# Designing a nanobody against a Methanobrevibacter alpha/beta fold hydrolase

Target, an alpha/beta fold hydrolase from Methanobrevibacter (possibly a single domain): MKLNYVVEGKGEPLIFLHGLSDDLRYWEVLTSTLKKKYQVIRIDLRGHGESELGDDEITIDTYADDLKDLLDDLKIDAGNLIGFSLGGRCCNGFCNQISELCIFDCIDVNFCEMR

Starting nanobody, numbered sequentially rather than by an antibody scheme: QVQLVESGGGPVEAGGSLRLSCAASGRTDGDYIMAWFRQAPGKEREFLSVLLSGNDYVSIADSVKGRFTMSRDPAKITVYLQMNGLKPEDTAVYYCAADVVVRVTYGRQDVSADDWGQGTQVTVSS

Here is the predicted structure of the unmutated complex.
Amino acid sequence: MKLNYVVEGKGEPLIFLHGLSDDLRYWEVLTSTLKKKYQVIRIDLRGHGESELGDDEITIDTYADDLKDLLDDLKIDAGNLIGFSLGGRCCNGFCNQISELCIFDCIDVNFCEMR
Amino acid sequence: QVQLVESGGGPVEAGGSLRLSCAASGRTDGDYIMAWFRQAPGKEREFLSVLLSGNDYVSIADSVKGRFTMSRDPAKITVYLQMNGLKPEDTAVYYCAADVVVRVTYGRQDVSADDWGQGTQVTVSS
């Protein structure tokens, strides 16, 4: 399964995960400034925007597996995951899967308290 | 704006090799995304390769995969295009590009850029 995504800018990776019924365009305004200092990756979650739904049962683990495959393809092993609503659940699920050696920061903007 | 200077072009016999270099100036250190393109006479500019320096990710166009490779100098903002097994159809002006956007839709990669070098001529004789 190949997700739709856009990579632009340079620096520390910031990966943006939209919410239910949205797509990667949700982040356009915010990332237009951030790409001057960061490598910005915006993705369409499975079954959203230009990303196919596929045949798998859709769970948080499914979204997390898709994200892992994308980050592996791009050779990104550290960075920041920024999620809204469904996207926040996906980034938390991903970080739980890679557990105690996780070098990704997960930011769920629904309950955003920066650490 | 970044200033890009390509070098290493020139005449070469078919089957030969060349290494192109592109040095970037006017911007401080840090990660970057840079790409190589070429334009043959009478044709549109063709994407060849892109490098994301932060993760050393490289994507090579299918038309040159296996013959061309892209790399970078770890000490300075310089990228290279190693071209092996050159053919007369590789004759073109080769451009280095910066301020790159990579978009993937349904597995199809589209690469665009806003900063370009002046280009270096590669001429492959038969």

All structures and binding effects described here are computed predictions, and none is an experimental finding.

Round 1. If the binder takes on R27K/N55Y, its engagement with the target will likely be impaired relative to the starting design, which is the first reference. In CDR1, R27 sits near the like charge of target K10, and lysine keeps that charge. In CDR2, N55 hydrogen-bonds to the backbone of target L74 and rests against K75. A tyrosine may be too long to reproduce that bond, but the variant cannot be placed reliably, so the explanation is tentative.

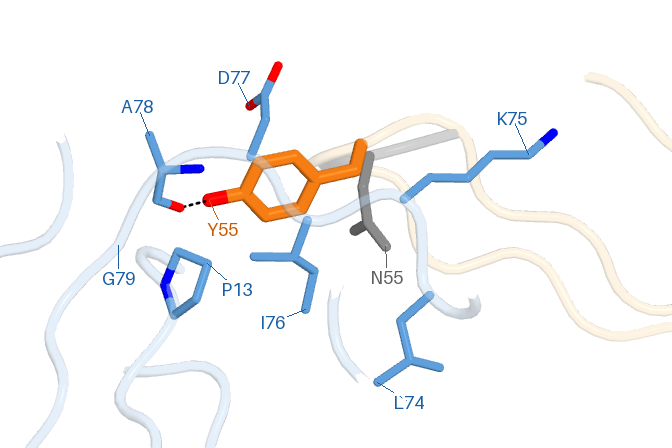
N55Y near target L74, K75 and I76, with the old side chain in gray, the new one in orange and target residues in blue. Here and below, any dashes link polar atoms that lie close in one sampled model; the text counts only contacts that most of the models share.

Round 2. Introducing D31L/I33F into the binder lowers its predicted affinity for the target. Both positions are in CDR1, where D31 lies against target G11 and I33 against target E8. Added hydrophobic bulk may suit this polar stretch poorly, although the modelled binding mode is too uncertain to show it.

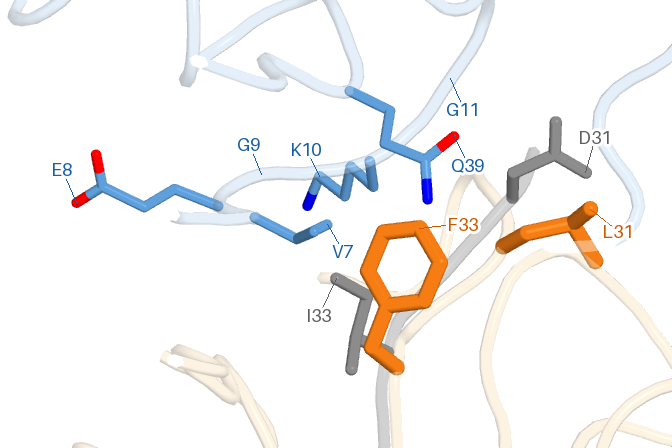
I33F and D31L beside target V7 through G11 and Q39.

Round 3. If N55M/V102L is introduced, the predicted verdict for binding is severe impairment. Methionine cannot replace the hydrogen bond from N55 to target L74. In CDR3, V102 pairs backbone to backbone with target V7, which leucine could in principle also do. No dependable placement emerges to separate the two effects, and the starting design remains the reference.

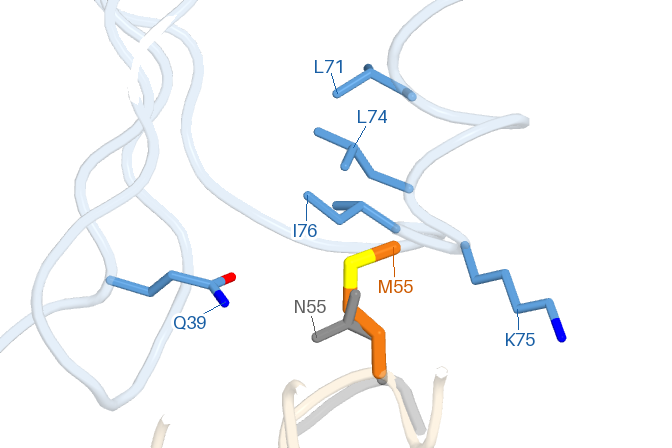
N55M, with the variant laid onto the earlier design's pose, near target Q39, L74 and K75.

Round 4. With N55D/Y57K, the binder's engagement will likely be weakened. Aspartate has the shape of N55 but lacks its amide donor for the target L74 backbone. Lysine removes the CDR2 ring that lies on target D73 and L74. It could offer D73 a complementary charge, but the model settles on no clear arrangement that would show such a pairing.

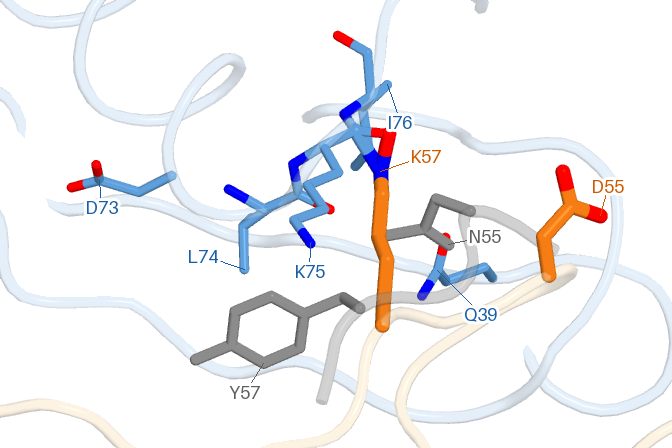
Y57K and N55D near target D73, L74 and K75.

Round 5. Introducing G30S/V102Y greatly raises the binder's predicted affinity. Position 30 in CDR1 makes no stable target contact as either glycine or serine. Y102 keeps the backbone pairing with target V7 and adds side-chain packing against target Y5 and V7, while binder I33 and L52 also come to touch V7. Covering this hydrophobic patch on the strand is the likeliest source of the gain, though an indirect contribution from S30 is possible. Both changes are carried forward in the new reference.

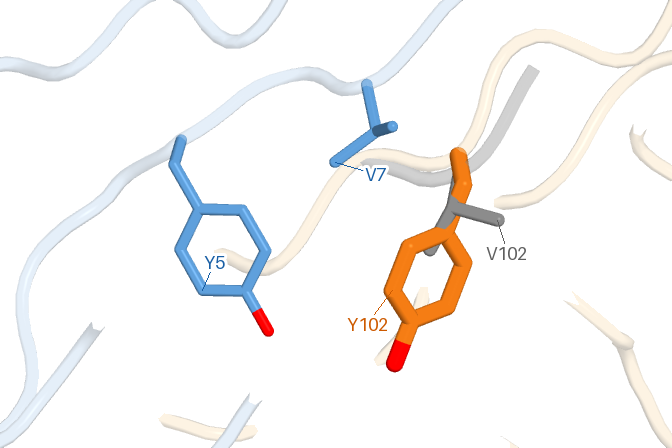
V102Y beside target Y5 and V7.

Round 6. If D31H/Y102F is introduced, the predicted verdict is a large impairment. D31 touches target K10 and G11 in the reference, whereas H31 retains only G11 and gives up a negative charge beside the lysine. F102 keeps the tyrosine's contacts with target Y5 and V7. The visible loss is therefore at position 31, but the missing hydroxyl at 102 may also matter.

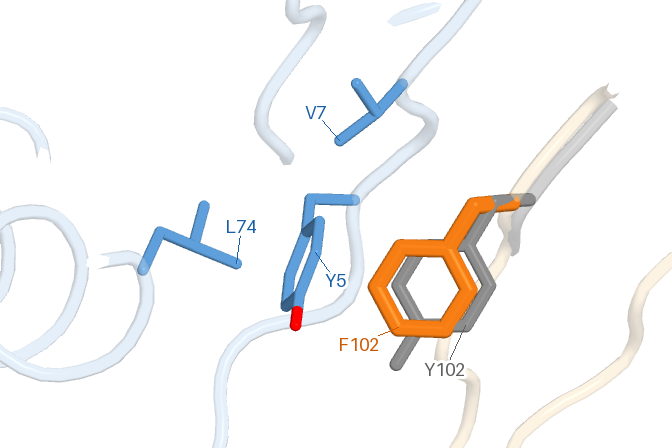
Y102F with target Y5, V7 and L74.

Round 7. If the binder takes on L52N/Y102W, its engagement will likely be badly impaired. Both original residues cover target V7. Asparagine puts a polar group at that hydrophobic contact in CDR2, and tryptophan may be too broad for the space beside target Y5. The variant has no trustworthy docked structure to distinguish these possibilities.

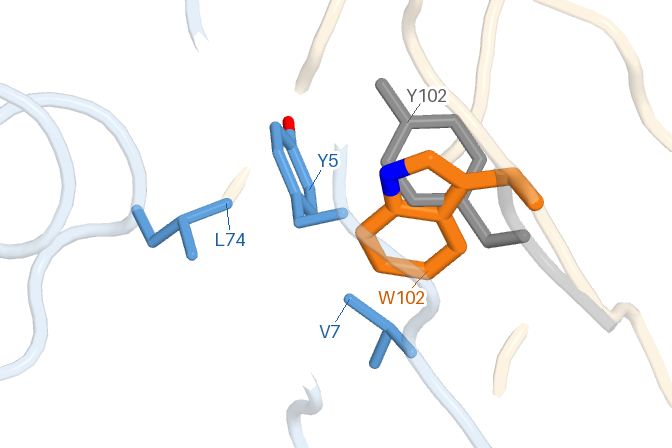
Y102W with target Y5, V7 and L74.

Round 8. Introducing Y106R/G107E sharply lowers predicted affinity. In CDR3, Y106 leans on target E52 and G107 only grazes target K2. The new charges look complementary on paper, yet the model finds no convincing fit. Replacing the glycine may restrict a backbone shape that the loop needs.

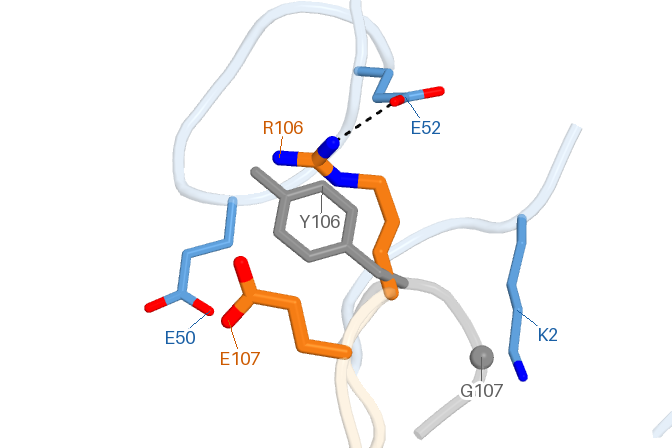
Y106R and G107E near target K2, E50 and E52.

Round 9. With D29S/G107Y, the predicted verdict for binding is impairment. D29 in CDR1 forms a salt bridge with target K10, while neither S29 nor Y107 holds a lasting target contact. Binder D31 also leaves target G11, and binder T105 loses its hydrogen bond to target N4. A new bond from the binder S53 backbone to target Q39 apparently does not make up for these losses.

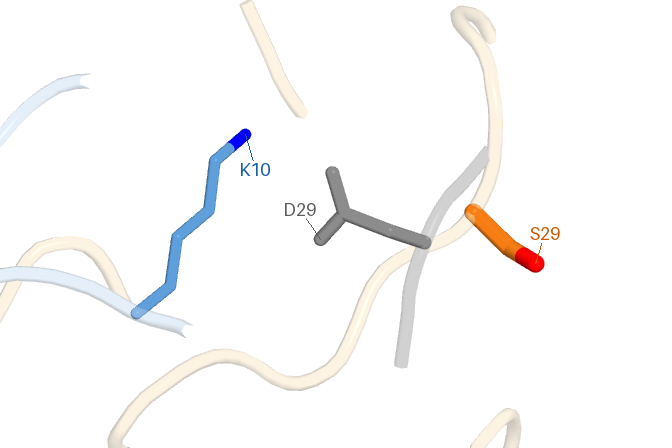
D29S beside target K10.

Round 10. If the binder takes on L52Y/V104I, its engagement will likely be much weaker. I104 preserves the valine's packing and backbone pairing with target Y5. Y52, however, abandons target V7 for K10 and Q39 and hydrogen-bonds to the G11 backbone. Binder I33 shifts from target V7 and E8 to K10, and D31 and N55 form new hydrogen bonds. The pattern suggests that these additions are worth less than the original packing around V7.

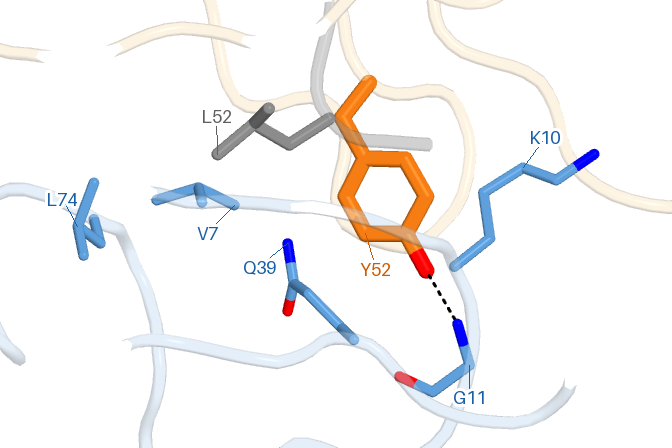
L52Y among target V7, K10, G11 and Q39.

Round 11. Introducing D31L/I33Y substantially lowers the computed affinity. Leucine removes the acid beside target K10, and tyrosine puts a ring where I33 fits against target V7 and E8. The binding geometry is unresolved. This echoes round 2, but both rounds share D31L, so neither isolates the effect of an aromatic residue at 33.

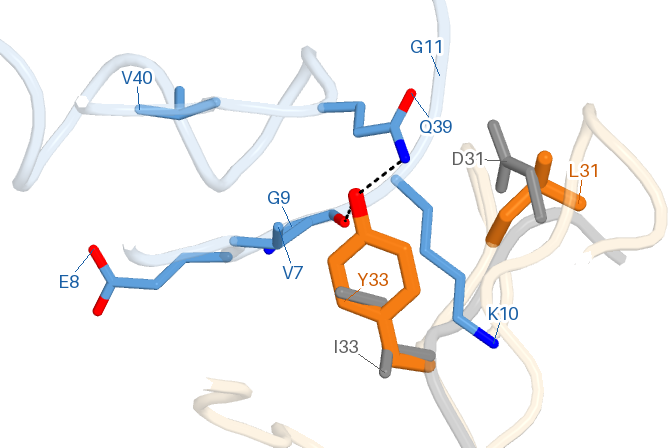
I33Y and D31L near target V7 through G11, Q39 and V40.

Round 12. If D31N/G107W is introduced, the predicted verdict is a major impairment. Asparagine keeps the size of D31 but neutralizes it next to target K10, and tryptophan adds a large ring where glycine just brushed target K2. Lost attraction or a crowded loop could each be responsible, and the complex is too uncertain to decide between them.

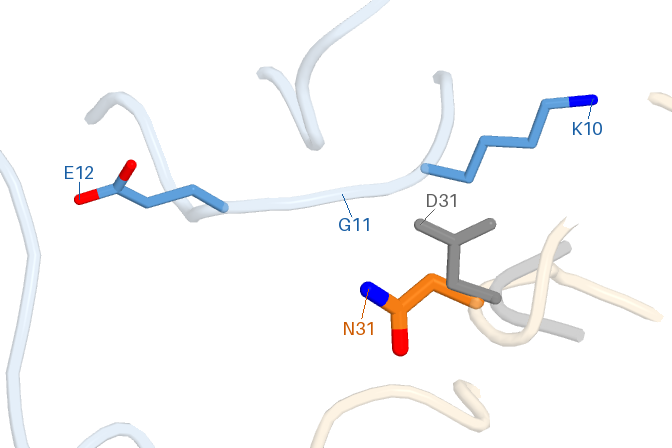
D31N beside target K10, G11 and E12.

Round 13. With L52N/Y102I, engagement will likely be greatly reduced. I102 keeps the backbone pairing with target V7 but loses the ring's packing on Y5 and V7. N52 leaves V7 and only skims target Q39. Binder I33 also loses target V7 and E8, and Y57 loses target D73. Backbone pairing alone seems insufficient to hold the surrounding side chains in place.

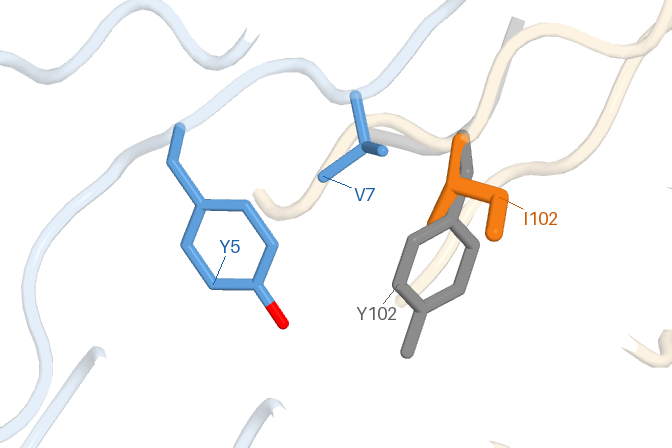
Y102I beside target Y5 and V7.

Round 14. Introducing V101T/Y106G raises the binder's predicted affinity. Threonine keeps the branched shape of V101 and its packing against target E8, and its hydroxyl adds a hydrogen bond to that residue. G106 gives up the contact with target E52 and lightly touches K2. The new bond is a plausible cause of the gain, though a more flexible CDR3 could also help. Both changes join the reference.

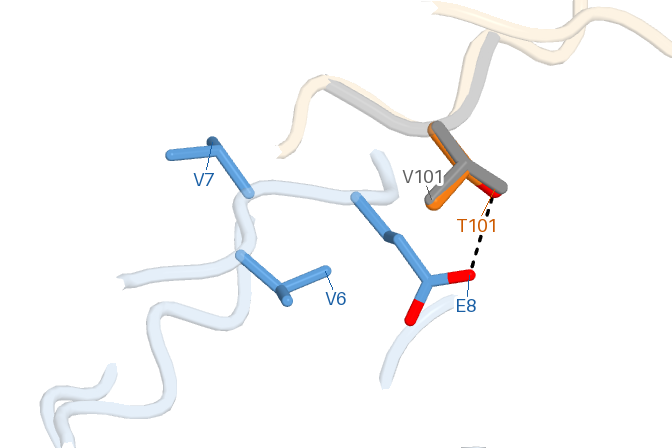
V101T beside target V6, V7 and E8.

Round 15. If D29E/L52G is introduced, the predicted verdict is a large impairment. E29 preserves the salt bridge with target K10, although binder D31 no longer touches that lysine. G52 has no side chain to cover target V7. Lost packing there is the more likely cause, consistent with the other replacements of L52, and the reference stands.

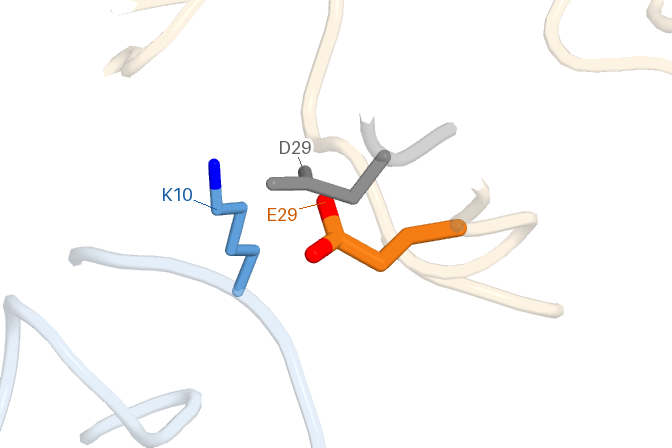
D29E beside target K10.

The best design overall comes from round 14 and carries G30S/V101T/V102Y/Y106G. It is predicted to bind far better than the start, with moderate confidence in the modelled interface.

Final sequence: QVQLVESGGGPVEAGGSLRLSCAASGRTDSDYIMAWFRQAPGKEREFLSVLLSGNDYVSIADSVKGRFTMSRDPAKITVYLQMNGLKPEDTAVYYCAADVTYRVTGGRQDVSADDWGQGTQVTVSS

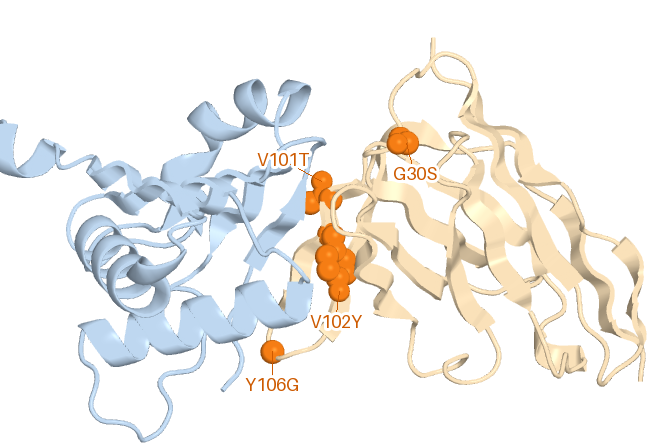
The final complex, with the target in pale blue, the binder in pale orange and side chains that differ from the start as orange spheres.

The predictions favor a binder whose CDR3 pairs with the target strand, through the backbones of Y102 at target V7 and V104 at target Y5. Around that pairing, they favor tyrosine at 102 and the aliphatic I33 and L52 covering V7. Small polar residues suit the edges, with T101 bonding to target E8, T105 to target N4, and N55 to target Q39 and the L74 backbone. Binder Y57 supplies a ring against target D73 and L74, and the acidic D29 and D31 suit target K10. Position 106 can do without a large side chain.

The predictions disfavor uncovering target V7, removing the acids near K10, and replacing binder N55 or G107. Because every round paired its changes, these preferences are inferences about individual positions, best supported where several variants point the same way.